Scientist: The binder covers a mostly helical surface of a Bacillales sporulation protein, where a hydrophobic patch lies among charged side chains.

The target: MDKTLGYLREILSNYNDGHNEGRQIYHKLSEGNFTSEGDFVRHLNQKEINFLNKILPNEINYAKEEQDEKRAHELNEVFELLY

The starting minibinder: SRREARKAIAVAKMLAVQIDELAKEAENASDDEEDDVKEKVEIIKIKMEWLLERIIKAIKKLEAAGADSDLVDELKDYEILIHKKINVAKALLN

Predicted complex (target, then binder):
Amino acid sequence: MDKTLGYLREILSNYNDGHNEGRQIYHKLSEGNFTSEGDFVRHLNQKEINFLNKILPNEINYAKEEQDEKRAHELNEVFELLY
Amino acid sequence: SRREARKAIAVAKMLAVQIDELAKEAENASDDEEDDVKEKVEIIKIKMEWLLERIIKAIKKLEAAGADSDLVDELKDYEILIHKKINVAKALLN
């Protein structure tokens, strides 16, 4: 699995309960063989995109606060591609 | 690297279009739609702010390497554009 998508799958494991989109994206990442972040984003529906747009700013800020620059960078590359 | 710089430029082009489209949506938003539009503007503003940081770092790295002057000039043009679009987003949120 791409390291960027691995970080994303890890944070989504915290959204299994009460978040249908979180579970859907987690399964998509676990079952898919995406070649890039762009490839992954193109397979998301709008509800999944909206969900990620809402949670990723907080997850990226948390990574920055922990001084985990690699995680923050990789998550932000996904965030930038969401529309 | 050059690859990272070109990625930043591609993202800048995409975000510039998105904020311009949101500005038009905001002009037409009803009272019921206003909060949703502002939420979208806030998200894009965050993306642009972090992109601006990425562009500034890319410029510094390429200048330190002493190569790719055309690419540096292009990045500087997008730095100006993104700063301008951040100001558009700020205006929409006020």

Colleague: Its second helix lies across the target's Pro57, Ile60 and Phe79, and its first runs past Glu80 and Leu81. All structures and outcomes here are computed, not measured.

Scientist: Each round builds on the incumbent, the best design so far. Binder Ile43 and Lys47 both touch the target's Asn53 and Phe79, and binder Arg54 pairs with its Glu80. Is binding lower or higher after I43L/K47E/R54E?

Colleague: Far lower in the prediction, with no reliable pose. Two charge reversals beside an acidic surface may be responsible.

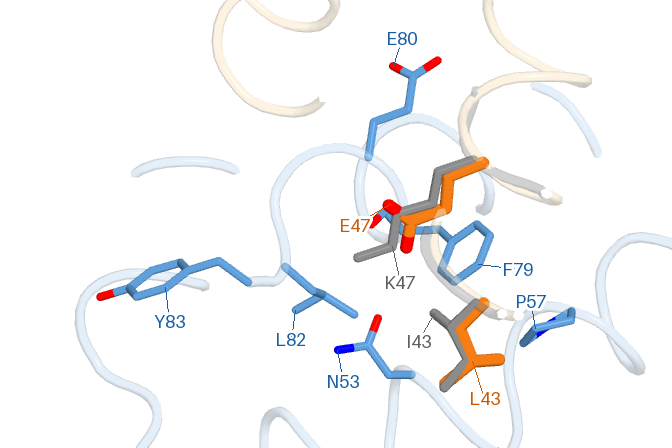
K47E/I43L overlaid on the earlier pose near target Asn53 and Phe79, with old side chains gray, new ones orange and target residues blue. Dashes in these pictures mark polar contacts in a single prediction; the discussion ignores those that don't recur across predictions.

Scientist: Binder Met14 rests on target Leu81, while Met48 has no lasting contact. Would skipping M14R/M48L mean missing a better binder?

Colleague: Yes, it is predicted to bind better and becomes the incumbent. Arg14 only grazes the target's Glu80 and Leu81, Leu48 makes no steady contact, and binder Ile46 gains target Pro57. The positive charge may suit the nearby acids, but neither replacement is tested alone.

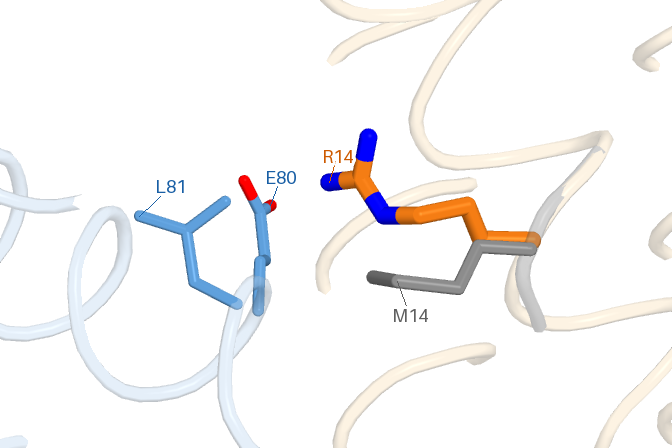
M14R beside target Glu80 and Leu81.

Scientist: Binder Trp50 covers the target's Pro57, Ile60, Asn61, Lys64 and Phe79. Does W50R tighten or loosen the modelled complex?

Colleague: It loosens it greatly. Arginine hydrogen-bonds to the target's Asn61 and Pro57 backbone, but brings positive charge near its Lys64. This greasy patch probably prefers a ring.

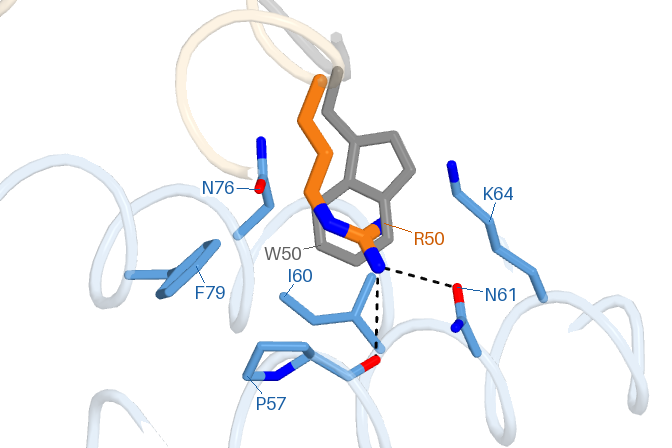
W50R among target Pro57, Ile60, Asn61, Lys64 and Phe79.

Scientist: Binder Val11 sits against target Glu80, and Arg14 brushes Glu80 and Leu81. Would ordering V11Y/R14W give me a better binder?

Colleague: No, a much worse one, by prediction. Tyr11 still meets target Glu80 and Trp14 reaches target Tyr83, but binder Glu53 loses its salt bridge to target Lys64. The added bulk may shift the binder.

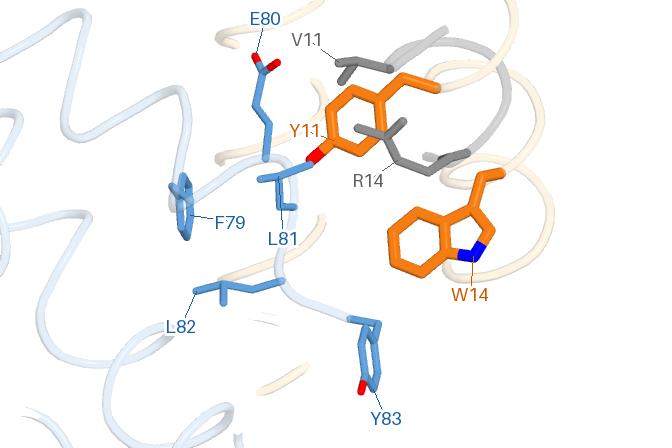
R14W/V11Y near target Glu80, Leu81 and Tyr83.

Scientist: Binder Leu51, like Arg14, just grazes target Glu80. Is R14S/L51D likely to strengthen binding?

Colleague: No, predicted binding collapses, leaving no dependable pose. Aspartate could repel that glutamate or disturb the binder's own packing.

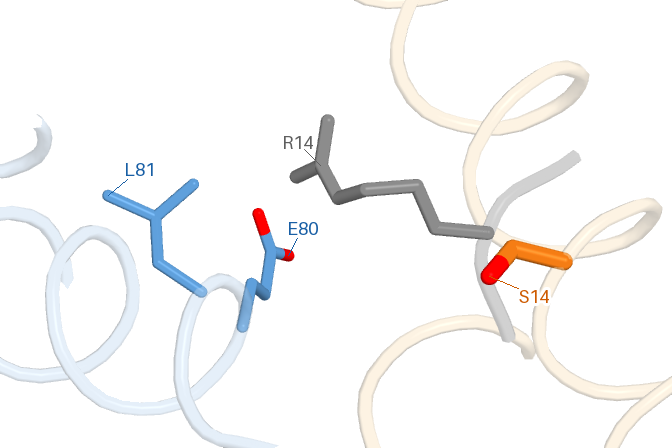
R14S beside target Glu80 and Leu81.

Scientist: Binder Ile43, Lys47 and Trp50 all meet target Phe79, and Lys47 hydrogen-bonds to the target's Asn53 and the backbone of Phe79 and Leu82. Should I worry about I43M/K47M/W50Y?

Colleague: Yes, binding is predicted to worsen sharply, and the placement is uncertain. Methionine cannot supply lysine's hydrogen bonds, though any of the three might contribute.

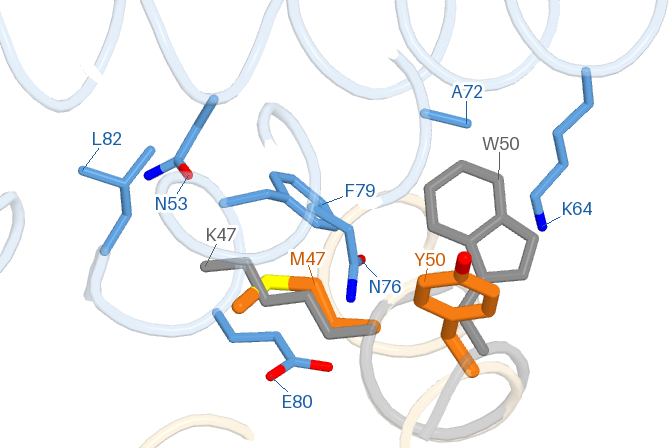
W50Y/K47M near target Asn53, Lys64 and Phe79.

Scientist: Binder Glu4 sits near the like-charged target Glu77, and Val11 against Glu80. Does binding fall or rise with E4T/V11A?

Colleague: Neither; the prediction is essentially the same, so the incumbent stays. Thr4 has no steady contact, while Ala11 still touches target Glu80, suggesting a small side chain suffices there.

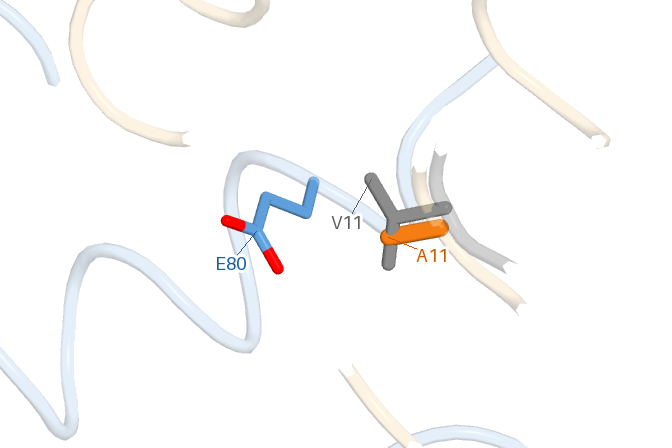
V11A against target Glu80.

Scientist: Binder Lys7 pairs with target Glu77, Arg14 skims Leu81, and Trp50 covers the hydrophobic patch. Would I miss anything by dropping K7N/R14W/W50H?

Colleague: No, drop it; predicted binding declines steeply, with no settled pose. Losing a salt bridge while putting a smaller, polar ring on the patch plausibly hurts.

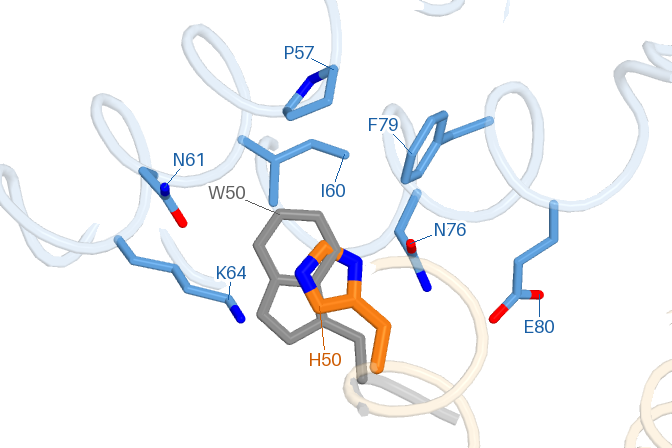
W50H near target Pro57, Ile60 and Phe79.

Scientist: Binder Ile46 lies on the target's Pro57 and Phe79. Does replacing it along with both contacting lysines, in K7Q/I46G/K47L, tighten or loosen the complex?

Colleague: The modelled complex is far looser and has no trustworthy pose. Glycine removes packing and tends to destabilize helices, and the lysines' charged contacts presumably go too.

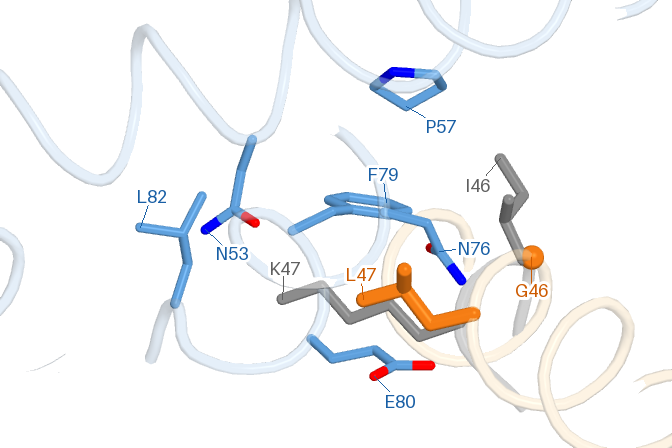
K47L/I46G overlaid on the earlier pose near target Asn53, Pro57 and Phe79.

Scientist: Binder Glu39 forms a salt bridge with target Lys54. Would E39Q be a better order?

Colleague: No, it is predicted to be equivalent and is not kept. Gln39 has no lasting contact, so that bridge seems dispensable.

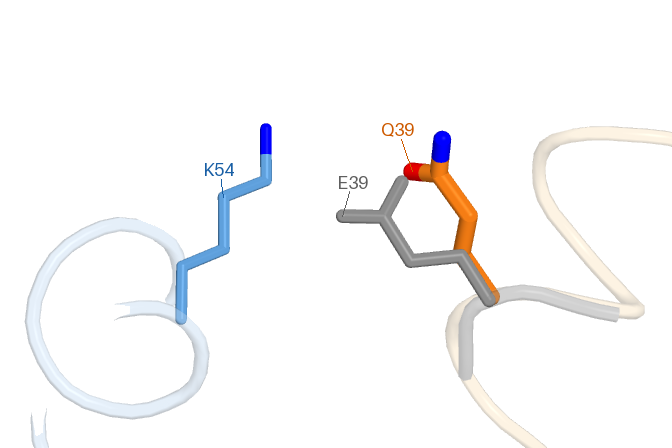
E39Q near target Lys54.

Scientist: Binder Glu4 neighbors target Glu77, and Ile43 and Lys47 hold its Asn53 and Phe79. Is E4Q/I43R/K47M likely to help?

Colleague: No, the prediction is much weaker, without a credible pose. Lys47's hydrogen bonds are again forfeited, and arginine may fit the isoleucine's place poorly.

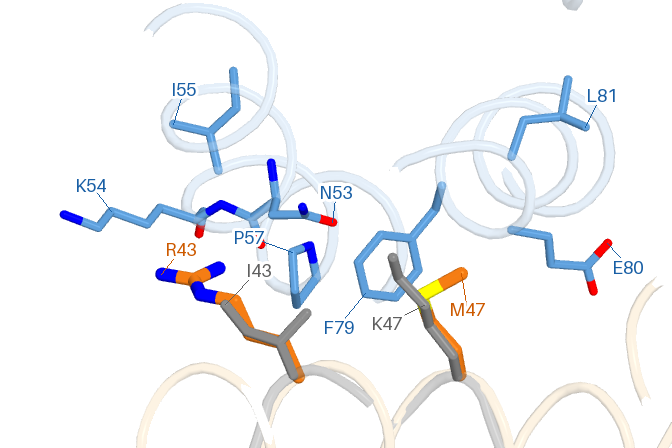
K47M/I43R overlaid on the earlier pose near target Asn53, Lys54 and Phe79.

Scientist: Binder Glu4 still faces target Glu77. Might E4D wreck binding?

Colleague: No, it is expected to enhance it, making this the incumbent. Asp4 remains near that like charge, so its own contacts don't explain the gain. Elsewhere, binder Arg14 settles on target Leu81 and binder Arg54 adds a salt bridge to Glu77.

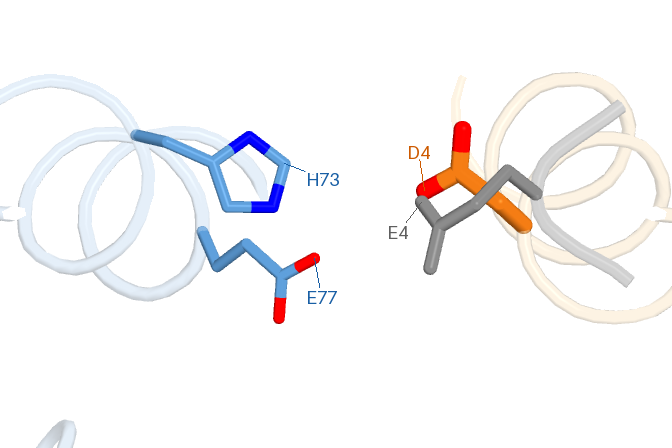
E4D near target His73 and Glu77.

Scientist: Binder Arg14 now also hydrogen-bonds to the target's Glu80 backbone. Is binding lower or higher after R14N?

Colleague: Predicted binding hardly moves, and we keep arginine. Asn14 has no steady contact, so this position apparently contributes little.

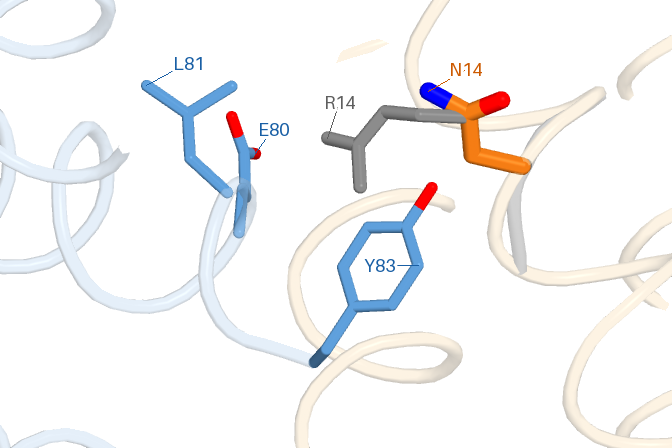
R14N near target Glu80, Leu81 and Tyr83.

Scientist: Binder Asp4 is near target Glu77, Arg14 on Leu81 and Trp50 on the patch. Would omitting D4H/R14I/W50E cost me a better binder?

Colleague: No, predicted binding plunges and no clear pose emerges. A charge on the hydrophobic patch is the likeliest cause, echoing W50R.

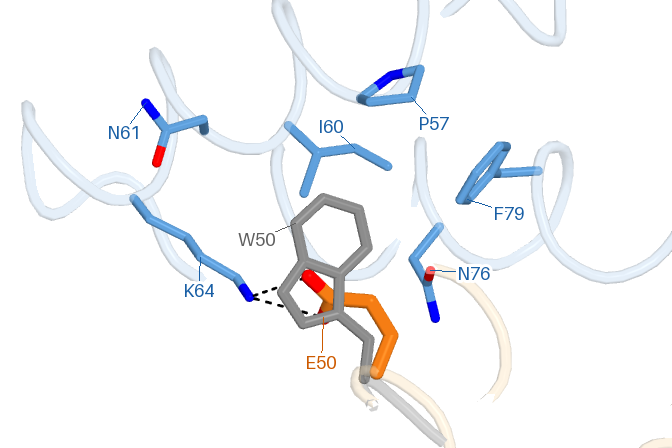
W50E near target Pro57, Ile60 and Phe79.

Scientist: Binder Asp4 neighbors target Glu77, Arg54 bridges Glu77 and Glu80, and Lys47 bonds to Asn53 and the backbone. Does D4Y/K47L/R54Y tighten or loosen things?

Colleague: It loosens the modelled complex drastically, leaving the pose unresolved. Removing both positive anchors probably matters, though their effects can't be separated.

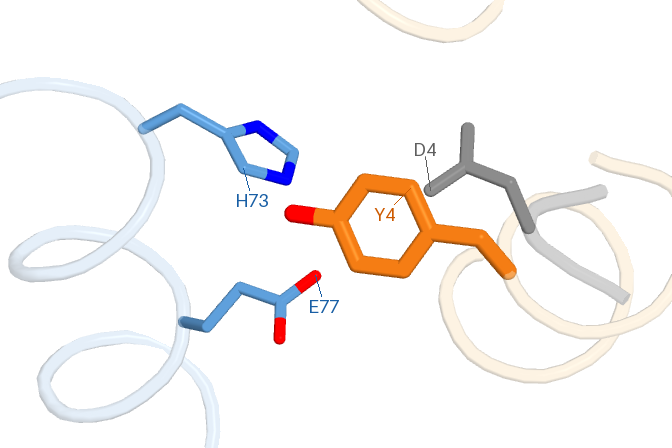
D4Y overlaid on the earlier pose near target His73 and Glu77.

Scientist: Binder Leu15 grazes target Glu80, while Ile46 and Trp50 share its Pro57 and Phe79. Would ordering L15H/I46Y/W50F get me a better binder?

Colleague: Yes, by prediction, and it becomes the incumbent. His15 packs against target Glu80, Tyr46 covers Pro57 and Phe79, and Phe50 keeps the patch but leaves Lys64. Binder Lys57 gains a salt bridge to target Glu69, while Arg14 leaves Leu81. The larger residue at 46 may complement the smaller ring at 50.

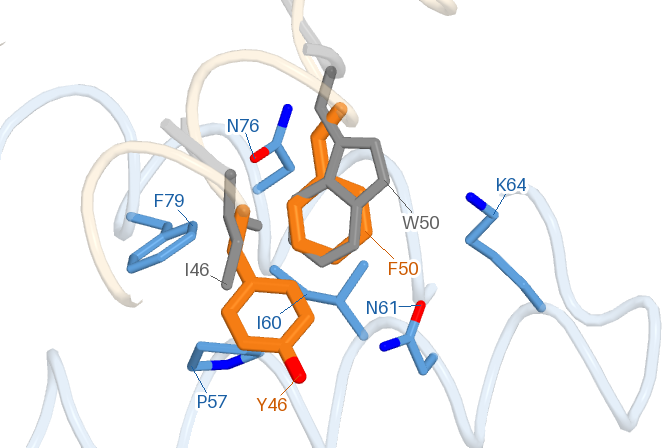
W50F/I46Y against target Pro57, Ile60 and Phe79.

Scientist: Binder Lys7 bridges to target Glu77, and Val11 touches Glu80. Is K7A/V11N likely to strengthen binding?

Colleague: No, it is predicted to weaken it greatly. Asn11 hydrogen-bonds to target Glu80, but Ala7 loses contact. The new bond may not repay the lost salt bridge and nonpolar packing.

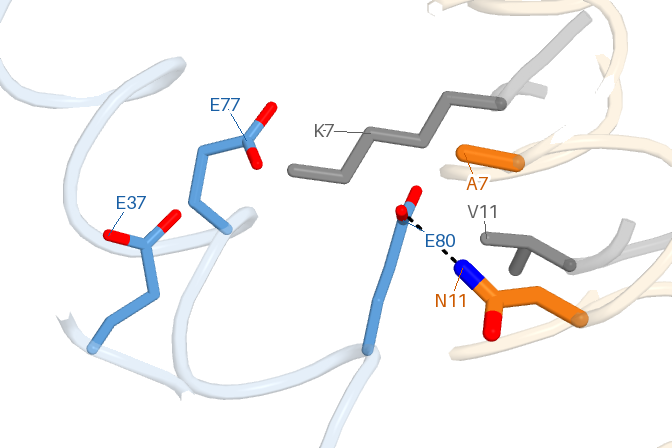
V11N/K7A near target Glu37, Glu77 and Glu80.

Scientist: Binder Phe50 touches the target's Pro57, Ile60, Asn61, Asn76 and Phe79. Should F50W worry me?

Colleague: Yes, predicted binding is far worse, with no convincing pose. Tryptophan served earlier, so context matters; perhaps Tyr46 now leaves it too little room.

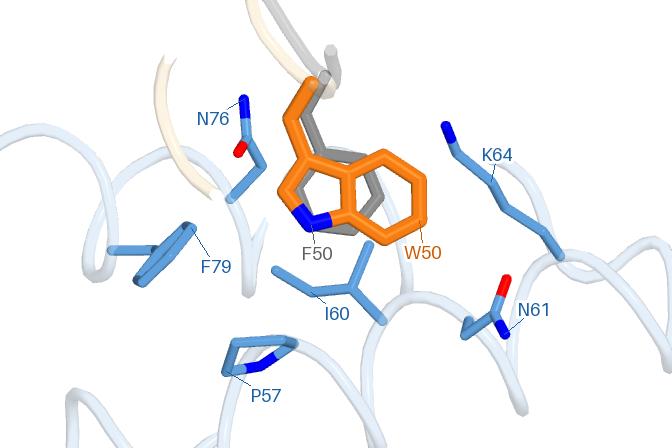
F50W near target Pro57, Ile60 and Phe79.

Scientist: Which design is best overall?

Colleague: The one carrying E4D/M14R/L15H/I46Y/M48L/W50F, predicted to bind far better than the start, with a confidently modelled interface.

Its sequence: SRRDARKAIAVAKRHAVQIDELAKEAENASDDEEDDVKEKVEIIKYKLEFLLERIIKAIKKLEAAGADSDLVDELKDYEILIHKKINVAKALLN

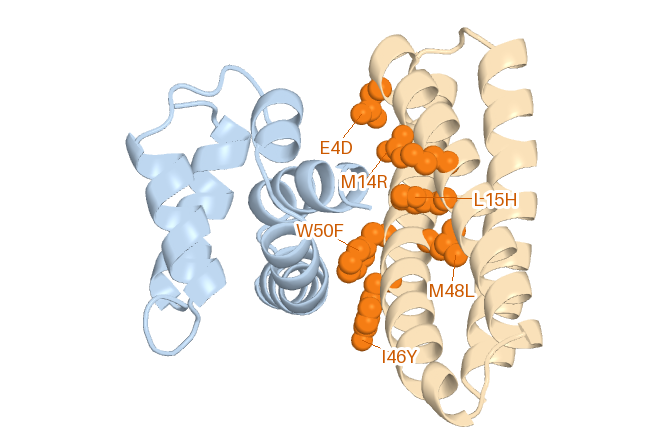
The final complex, with the target pale blue, the binder pale orange and changed side chains as orange spheres.

Scientist: What does this target want from a binder?

Colleague: The predictions favor nonpolar or aromatic packing over the target's Pro57, Ile60 and Phe79, supplied by binder Ile43, Tyr46 and Phe50. Around that, they favor positive side chains: binder Lys47 for the target's Asn53 and backbone, and Lys7 and Arg54 for its Glu77 and Glu80. Every variant losing one of those three fares far worse, though always with other replacements.

Binder positions 14 and 39 tolerate neutral amides, position 11 seems to suit small nonpolar residues, and position 4 favors aspartate over glutamate. The predictions argue against charge at binder position 50, tryptophan there alongside Tyr46, and probably new acids facing the target's Glu80.